# Interface substitutions in an antibody Fv designed against a LysR-type protein

The target was a bacterial protein containing a LysR-type helix-turn-helix domain, and the sequence used may represent only one domain of it. Its binding site was mostly helical and rich in both acidic and basic side chains.

Target sequence: MKVRTKVWIEDDRGKVVFGGGREHMLEAIRHLGSMNKAAKALKMSYRALWARIKSTEDRLGAKLVTTRPGGGKASGSSLTPTGKRFLKSFKLLEDSVHQRADKEFDKIFRDKRTNKK

Starting Fv: VH: EVQLVQSGAEVKKPGSSVKVSCKASGGTFSDALFSWVRQAPGQGLEWMGGYLTSAKAANYAQKFQGRVTITADESTSTAYMELSSLRSEDTAVYYCARGPDRYKNIDASDSRAMAYWGQGTLVTVSS VL: DIQMTQSPSSLSASVGDRVTITCRASQSVESYLNWYQQKPGKAPKLLIYDASNLLSGVPSRFSGSGSGTDFTLTISSLQPEDFATYYCQQDNSSPWTFGQGTKLEIK

Computed backbone of the complex, before any changes:
């Protein structure tokens, strides 16, 4: 048996600010350099991706994605410095929670007789 | 321990294609960033592209766009790189590499640095 | 594409010396700069990630510093096993790019 966890962040009104879905969206944008390519890879429309990112940006009061106008060498999308920091912080939170859950799972479920092996 | 084991050396003719495999073990495959990096004899390192397993999508260096295809098979934990329309200047050692493992390298979990490398695959293109 | 330029291209040094290798980016890569060591016939080995973080298991004589466009790898007291080629690499913007390498040779 293995334990798994999910982590998400809510505002004071109980609305989701950020979670695993938006984490994957930011990762895809960062990796692919394009909101269009990220949307395609995640099997969602560009509009849906944009709306989810915009929603989080509005709730955080900060830009997470920057889009350069098309046609130039630097055309496309990337994460802002704030977006990179937030993604990093969320990953650390997720990993810390999961690591603690693994330790507690082993401790609580290893009290069974099989844990001596 | 994360390990990457690549397929063996290949000799190819100009105009043909090569597909190199990279079998990963000991890490979390579903949350990994695989890169392909080549090194021509006596030359430096050149990033060709990367595959983000969570997005099931590859990004390619513009130089290789249209000739390289990077894929992965999650069921066998194997990444692949196929390079087509081979030329003599494609003679190189081809490395697969992956980023830090989310659970084995927690301090580096957001880093995209290439923490683990395969042994390399020599591809020789000659007539 | 962000160009990474290393200095020097080659360097001769003796065991025990302090060695400094620099890497300059053509535009800011923030702190997203990695350092690798490569010995002949071997795959590269990651030493430093995110400019200054030492990968676990890498000897503490290696250190990295810098941000933006200018970065430094330092070996505080050179050991026989440190003679190799060193590469910097940015992962801030695609395509990810390597410096041309710095070959560190025994004097």
């Amino acid at each position: 048996m293995k334990v798994r966890t999910k982590v998400w962040i809510e505002d004071d009104r109980g609305k989701v600010v950020f979670g695993g879905g938006r984490e994957h969206m930011l990762e895809a944008i960062r990796h692919l350099g394009s909101m269009n390519k990220a949307a395609k890879a995640l099997k969602m429309s560009y509009r849906a991706l944009w709306a989810r990112i915009k929603s989080t940006e509005d709730r955080l009061g900060a830009k997470l994605v920057t889009t350069r106008p098309g046609g130039g060498k630097a055309s496309g999308s990337s994460l802002t410095p704030t977006g990179k920091r937030f993604l990093k912080s969320f990953k650390l939170l997720e990993d810390s929670v999961h690591q603690r859950a693994d330790k507690e799972f082993d401790k609580i479920f290893r009290d069974k007789r099989t844990n001596k092996k | 321990e994360v390990q990457l084991v690549q397929s063996g050396a290949e000799v190819k003719k100009p105009g043909s294609s090569v597909k190199v495999s990279c079998k990963a073990s000991g890490g979390t495959f579903s949350d990994a960033l695989f890169s392909w990096v080549r090194q021509a004899p006596g030359q430096g390192l050149e990033w060709m592209g990367g595959y983000l397993t969570s997005a099931k999508a590859a990004n390619y260096a513009q130089k290789f766009q249209g000739r390289v295809t990077i894929t992965a098979d999650e069921s066998t934990s194997t990444a692949y790189m196929e390079l087509s329309s081979l030329r003599s200047e494609d003679t190189a050692v081809y490395y697969c590499a992956r980023g830090p493992d989310r659970y084995k390298n927690i301090d580096a979990s957001d880093s995209r640095a290439m923490a683990y490398w395969g042994q390399g695959t020599l591809v020789t293109v000659s007539s | 594409d962000i160009q990474m330029t290393q200095s020097p291209s080659s360097l001769s040094a003796s065991v025990g010396d302090r060695v400094t290798i620099t890497c300059r980016a053509s535009q800011s890569v923030e702190s997203y700069l990695n350092w690798y060591q490569q010995k002949p016939g071997k795959a590269p080995k990651l030493l430093i990630y995110d400019a200054s973080n030492l990968l676990s298991g890498v000897p503490s004589r290696f250190s990295g510093s810098g941000s933006g466009t200018d970065f430094t790898l330092t070996i505080s007291s050179l050991q026989p096993e440190d003679f190799a080629t060193y590469y910097c690499q940015q992962d801030n913007s695609s395509p990810w790019t390597f410096g041309q390498g710095t070959k560190l040779e025994i004097k």

Binder residues carry the prefix H: (heavy chain) or L: (light chain), target residues carry none, and numbering is sequential along each chain. All structures and binding effects were computed, so experiments might tell a different story.

In the starting design, CDR-H2 gathered around target H31 and L32, CDR-H3 reached R30 and the helical stretch from K88 to H98, and the light chain met K84. Each mutant was built on and compared with the best design so far, called the reference.

## 1. H:I106Y and L:N92D

Together, H:I106Y and L:N92D were predicted to improve binding over the starting design. In CDR-H3, the isoleucine had rested against D95, whereas the longer tyrosine lay against Q99 and hydrogen-bonded to D102. In CDR-L3, aspartate turned a hydrogen bond with K84 into a salt bridge. H:D110 also switched its salt bridge from R30 to K88 and gained contact with L92. Either substitution could have supplied the benefit, and both entered the reference.

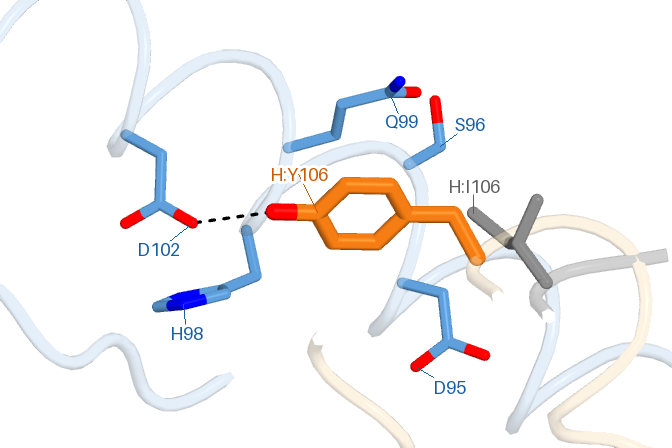
H:I106Y is shown near D95, S96, H98, Q99 and D102, with the old side chain gray, the new one orange and target residues blue. Each close-up shows one of several predicted models, with close polar atoms joined by dashes; the text follows the consensus of the predictions, so the two can differ.

## 2. H:L33R and H:R102P

The mutant carrying H:L33R and H:R102P was expected to be a far weaker binder and was discarded. H:L33 in CDR-H1 had only grazed H31, while H:R102 in CDR-H3 had formed salt bridges with E23, E94 and D95. The new complex could not be modelled reliably. Proline cannot pair with those acids and restricts the backbone, although a charge introduced beside H31 may also have been harmful.

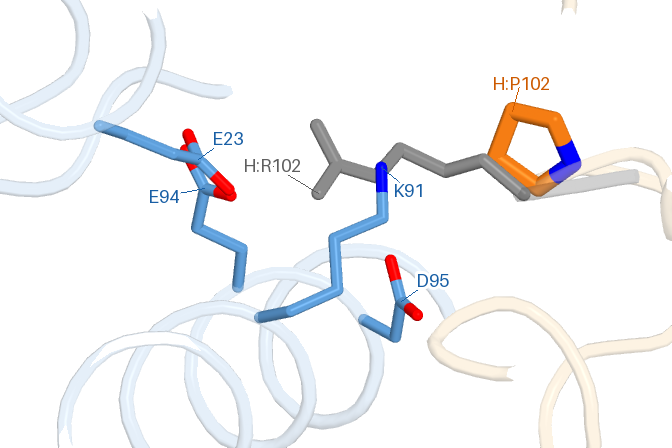
H:R102P is shown with target E23, K91, E94 and D95.

## 3. H:L33D and L:Y32F

With H:L33D and L:Y32F, predicted binding was far weaker, and neither was kept. The leucine had lain at the edge of H31, and the CDR-L1 tyrosine against K84, but no dependable placement emerged for the mutant. Since phenylalanine preserves the aromatic ring, the charge at H:33 seemed the likelier cause, though loss of the tyrosine hydroxyl could not be excluded.

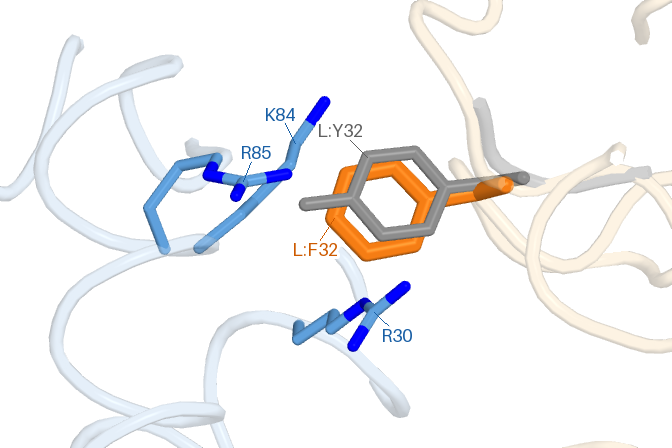
L:Y32F is shown beside target R30, K84 and R85.

## 4. H:Y106R and H:R112Q

The CDR-H3 pair H:Y106R and H:R112Q was predicted to impair binding, so the reference stood. Arginine at H:106 lost the hydrogen bond to D102 and merely brushed Q99. Glutamine at H:112 replaced a close approach between positive charges with a hydrogen bond to R30. That apparently favorable exchange may have been outweighed by losing the tyrosine contacts or the backbone hydrogen bond from H:A57 to H31.

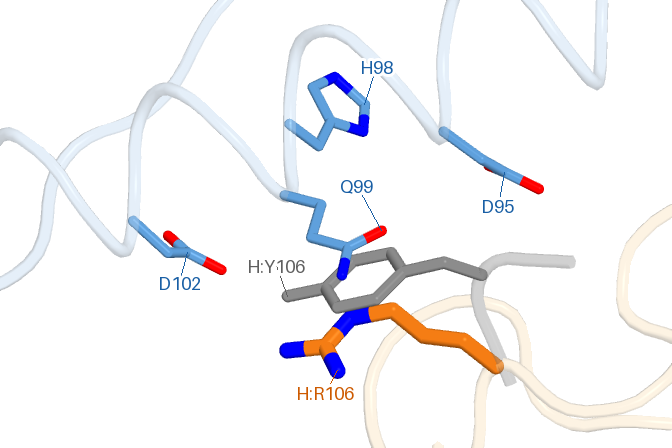
H:Y106R is shown among target D95, H98, Q99 and D102.

## 5. H:L33R and H:Y103L

Combining H:L33R with H:Y103L made predicted binding much weaker, and the pair was dropped. Arginine exchanged the leucine's marginal contact with H31 for an equally marginal one with E27. In CDR-H3, leucine retained the tyrosine's contact with H98 but not with R4. The H:G50 backbone also lost its hydrogen bond to H31. Another large loss with a charge at H:33 cast suspicion on that position, without isolating it.

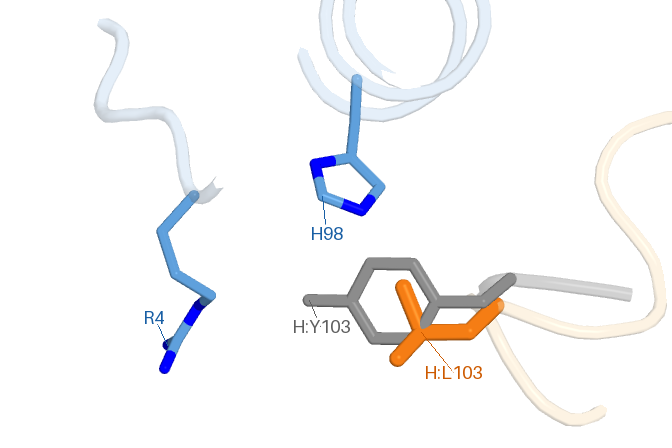
H:Y103L is shown with target R4 and H98.

## 6. L:E30W

The single substitution L:E30W was expected to give a weaker binder and was not retained. This CDR-L1 glutamate had touched P81 and formed a salt bridge with K84, and tryptophan preserved only the P81 contact. A larger nonpolar surface apparently did not compensate for removing a negative charge beside the lysine.

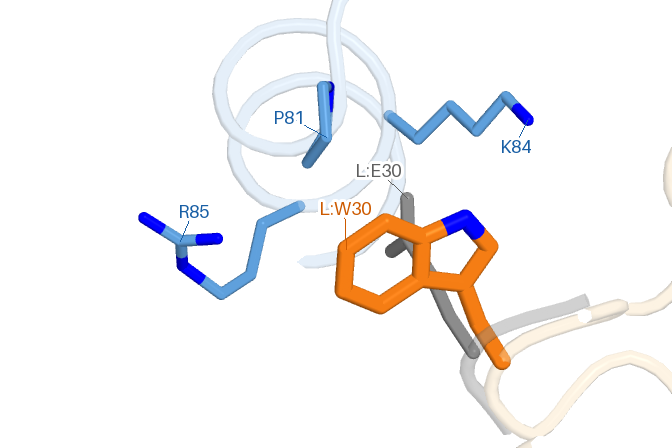
L:E30W is shown near target P81, K84 and R85.

## 7. H:L52T

H:L52T was predicted to impair binding severely, leaving the reference unchanged. The CDR-H2 leucine had nestled against E27 and H31, and the threonine mutant could not be positioned with confidence. Threonine is shorter, more polar and branched at the β-carbon, any of which might have disturbed that fit.

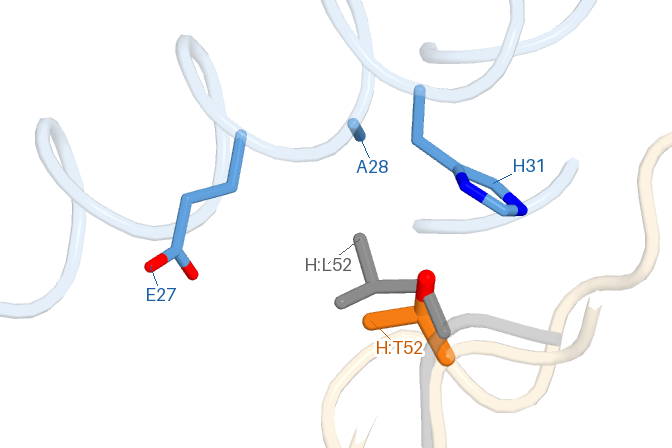
H:L52T is shown with target E27, A28 and H31.

## 8. H:Y51G

Predicted binding was far weaker after H:Y51G, which was set aside. This CDR-H2 tyrosine had made only slight contact with H31, and the mutant gave no reliable complex, so direct contacts did not explain the loss. The ring may have supported the loop's shape, which flexible glycine would maintain poorly.

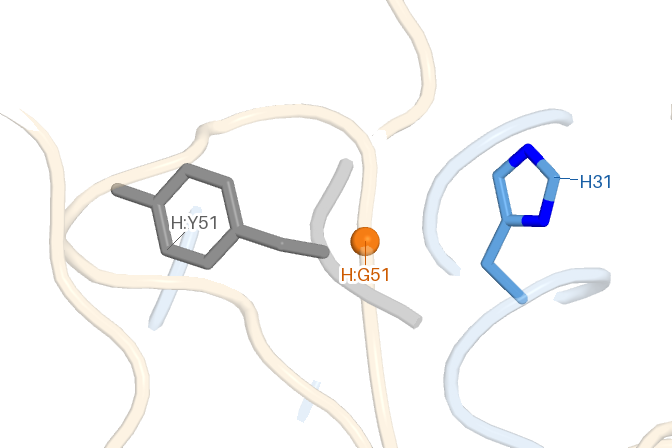
H:Y51G is shown beside target H31.

## 9. H:N59H

The H:N59H mutant was expected to be a much weaker binder and was rejected. Asparagine in CDR-H2 had lain against H31, with hydrogen bonds involving both its own backbone and that of H31. Histidine touched H31 and L32 but lacked those bonds, and the bond from H:G50 to H31 also disappeared. The position seemed to require a precise polar geometry that the bulkier ring could not supply.

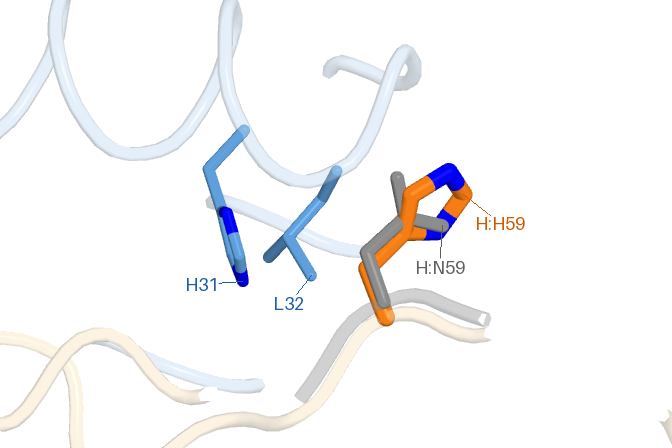
H:N59H is shown with target H31 and L32.

## 10. H:L52V

For H:L52V, predicted binding was far weaker, and leucine was retained. No trustworthy structure showed what replaced its contacts with E27 and H31. Because nonpolar valine fared like threonine, polarity alone was an unlikely explanation, and their shared β-branched shape was a more plausible one.

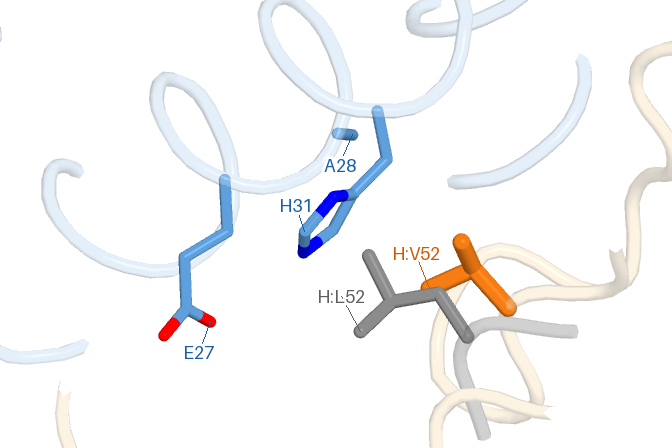
H:L52V is shown near target E27, A28 and H31.

## 11. H:D110G

H:D110G was predicted to improve binding, and this mutant became the reference. The CDR-H3 aspartate had contacted K88, K91 and L92 and formed a salt bridge with K88, whereas glycine scarcely reached the lysines. Elsewhere, L:D92 gained a salt bridge with R30. The local losses did not explain the improvement, but glycine may have relaxed the loop or avoided the cost of stripping water from a carboxylate. K88 still had an acidic partner in L:D50.

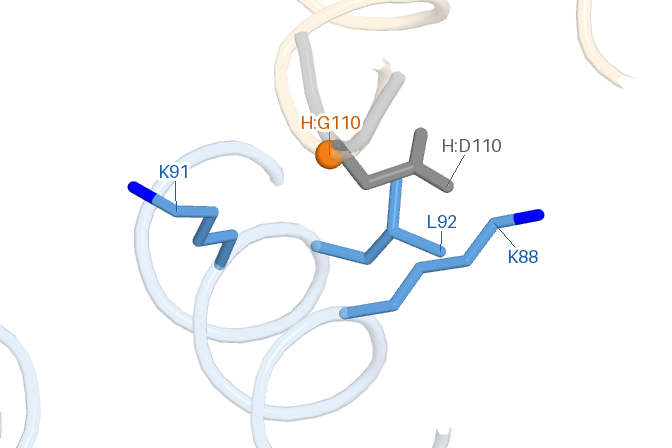
H:D110G is shown with target K88, K91 and L92.

## 12. H:L52Q and H:N59Q

Introducing H:L52Q and H:N59Q was expected to yield a far weaker binder, and neither was carried forward. Both glutamines touched H31, but H:52 no longer lay against E27, and the hydrogen bonds linking H:59 and H:G50 to H31 were gone. The resemblance to H:N59H suggested that a longer side chain fitted poorly at H:59, although H:L52Q could also have contributed.

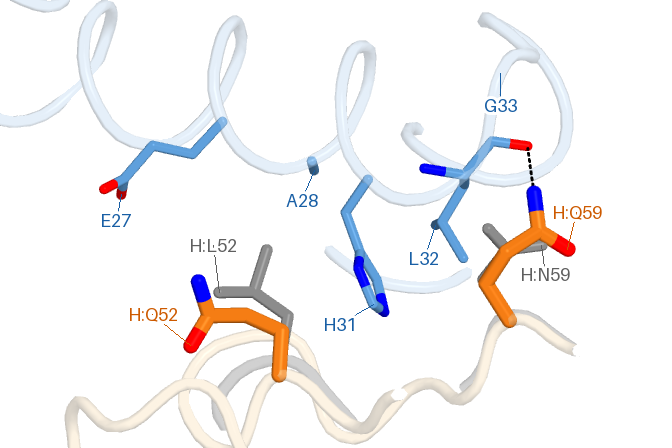
H:N59Q and H:L52Q are shown with target E27, A28, H31, L32 and G33.

## 13. L:D50E and L:D92W

L:D50E together with L:D92W was predicted to impair binding, so the reference was kept. Glutamate in CDR-L2 preserved the salt bridge with K88 and added packing there. Tryptophan lay against P81 and K84, with a backbone hydrogen bond to the latter, but gave up the salt bridges to R30 and K84. K84 also lost its pairing with L:E30 and its contact with L:Y32. Poorer charge complementarity was a plausible cause, though the substitutions were not tested separately.

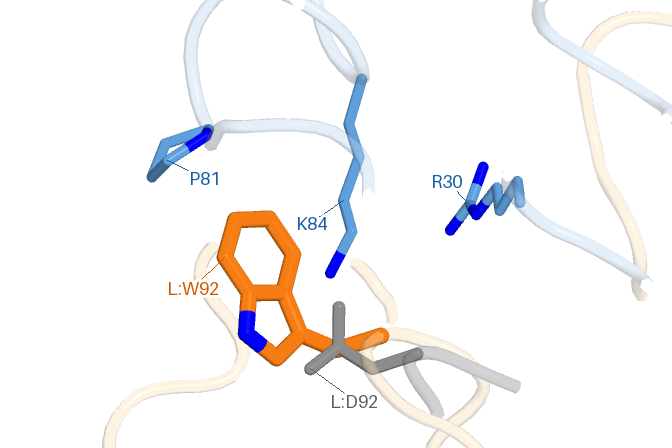
L:D92W is shown beside target R30, P81 and K84.

## 14. H:L52P and H:Y106V

With H:L52P and H:Y106V, predicted binding was about the same, and the reference stayed. Proline contacted H31 and L32 in place of E27 and H31. Valine lay against D95 and Q99, losing the tyrosine's contact with H98 and hydrogen bond to D102. The backbone bonds from H:G50 and H:A57 to H31 vanished, while H:R112 gained contact with H31 and a hydrogen bond to the R30 backbone. Gains and losses may have balanced, and leucine was evidently not the only workable residue at H:52.

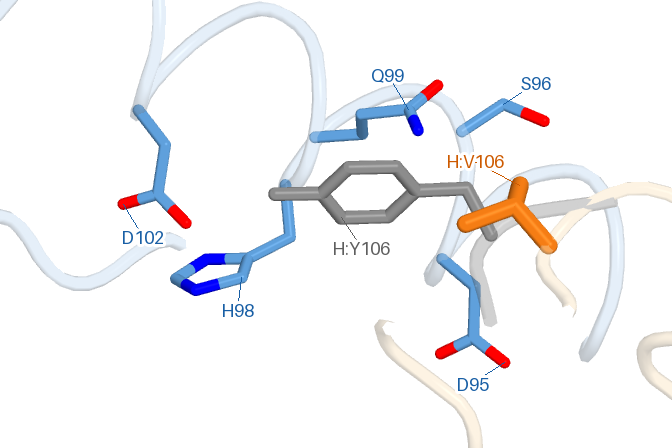
H:Y106V is shown among target D95, S96, H98, Q99 and D102.

## 15. H:N59T

H:N59T left predicted binding essentially unchanged and was not adopted. Threonine kept the packing against H31 and the hydrogen bond to that residue's backbone, although the bond from the H:59 backbone and the salt bridge between L:D92 and R30 were lost. Set beside histidine and glutamine, this suggested that H:59 needed a small polar side chain able to bond to the target's main chain.

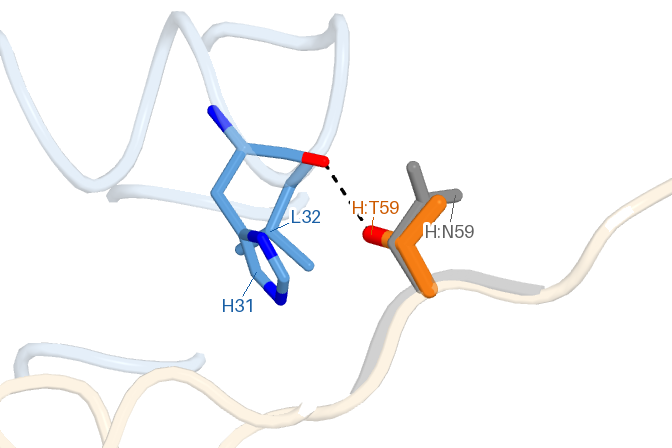
H:N59T is shown with target H31 and L32.

## 16. H:G50T

The H:G50T mutant was expected to bind about as well as the reference, which it did not replace. Threonine in CDR-H2 maintained the backbone hydrogen bond to H31 and added packing against it, while H:Y106 gained contact with D95. There appeared to be room for a small side chain, but filling it brought no clear benefit.

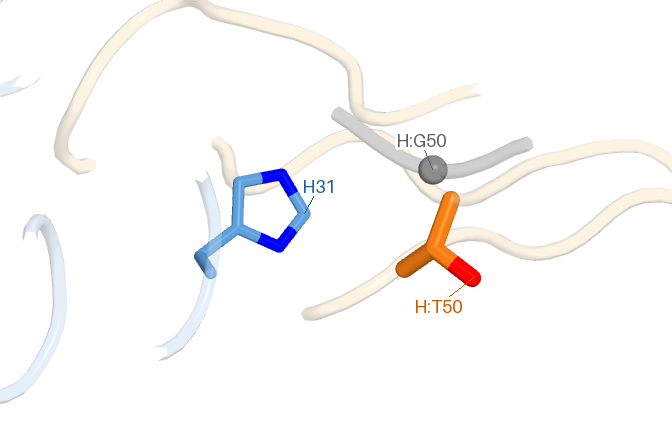
H:G50T is shown beside target H31.

## 17. H:Y103D

H:Y103D was expected to give a stronger binder and was carried forward. The CDR-H3 tyrosine had rested against R4 and H98, whereas aspartate formed salt bridges with K2 and R4. Matching the charge of these basic loop residues was apparently worth more than the aromatic packing it replaced.

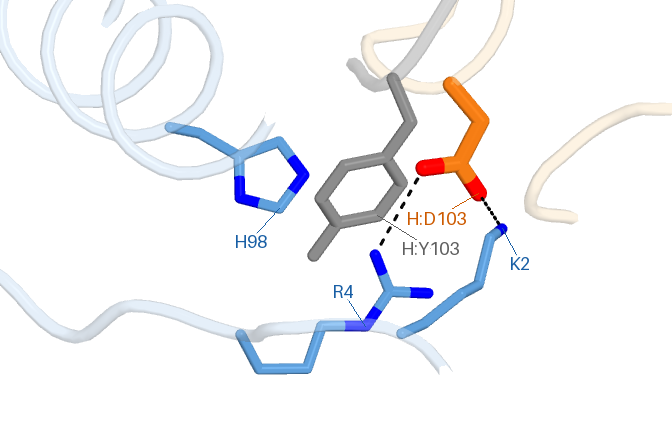
H:Y103D is shown with target K2, R4 and H98.

## The final design and the preferences of the target

Mutant 17 was the best design overall and was expected to be a far stronger binder than the starting Fv. It carried H:Y103D, H:I106Y, H:D110G and L:N92D.

Final Fv: VH: EVQLVQSGAEVKKPGSSVKVSCKASGGTFSDALFSWVRQAPGQGLEWMGGYLTSAKAANYAQKFQGRVTITADESTSTAYMELSSLRSEDTAVYYCARGPDRDKNYDASGSRAMAYWGQGTLVTVSS VL: DIQMTQSPSSLSASVGDRVTITCRASQSVESYLNWYQQKPGKAPKLLIYDASNLLSGVPSRFSGSGSGTDFTLTISSLQPEDFATYYCQQDDSSPWTFGQGTKLEIK

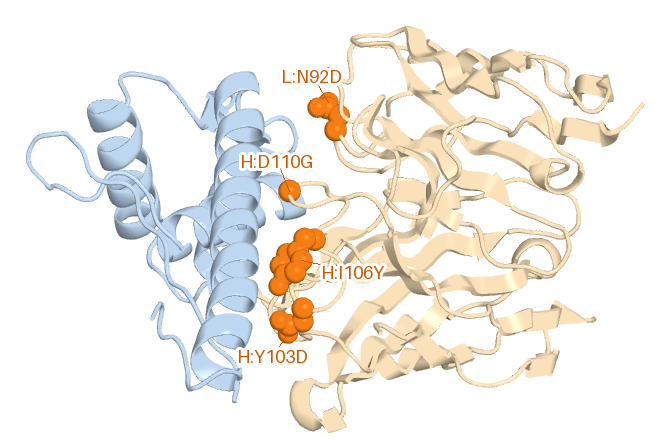
The whole final complex is shown with the target pale blue, the binder pale orange and the side chains that differ from the start as orange spheres.

The predictions favored a binder that matched the target's charges patch by patch. Acidic side chains suited H:103 opposite K2 and R4, L:50 opposite K88, and L:30 and L:92 near K84, although L:E30 retained only its P81 contact in the final model. H:R102 complemented E94 and D95, and H:S109 hydrogen-bonded to D95. Tyrosine at H:106 spanned H98, Q99 and D102, though valine was tolerated alongside H:L52P. At H:110, glycine was preferred even to a salt-bridging aspartate.

Around target H31, the predictions favored preserving the close fit of CDR-H2: glycine or threonine at H:50, tyrosine at H:51, leucine or possibly proline at H:52, and a small hydrogen-bonding residue at H:59. They argued against glycine at H:51, β-branched residues at H:52, larger side chains at H:59 and tryptophan in place of the acids near K84. Charges at H:33, proline at H:102 and arginine at H:106 also appeared best avoided, though that evidence came only from paired substitutions.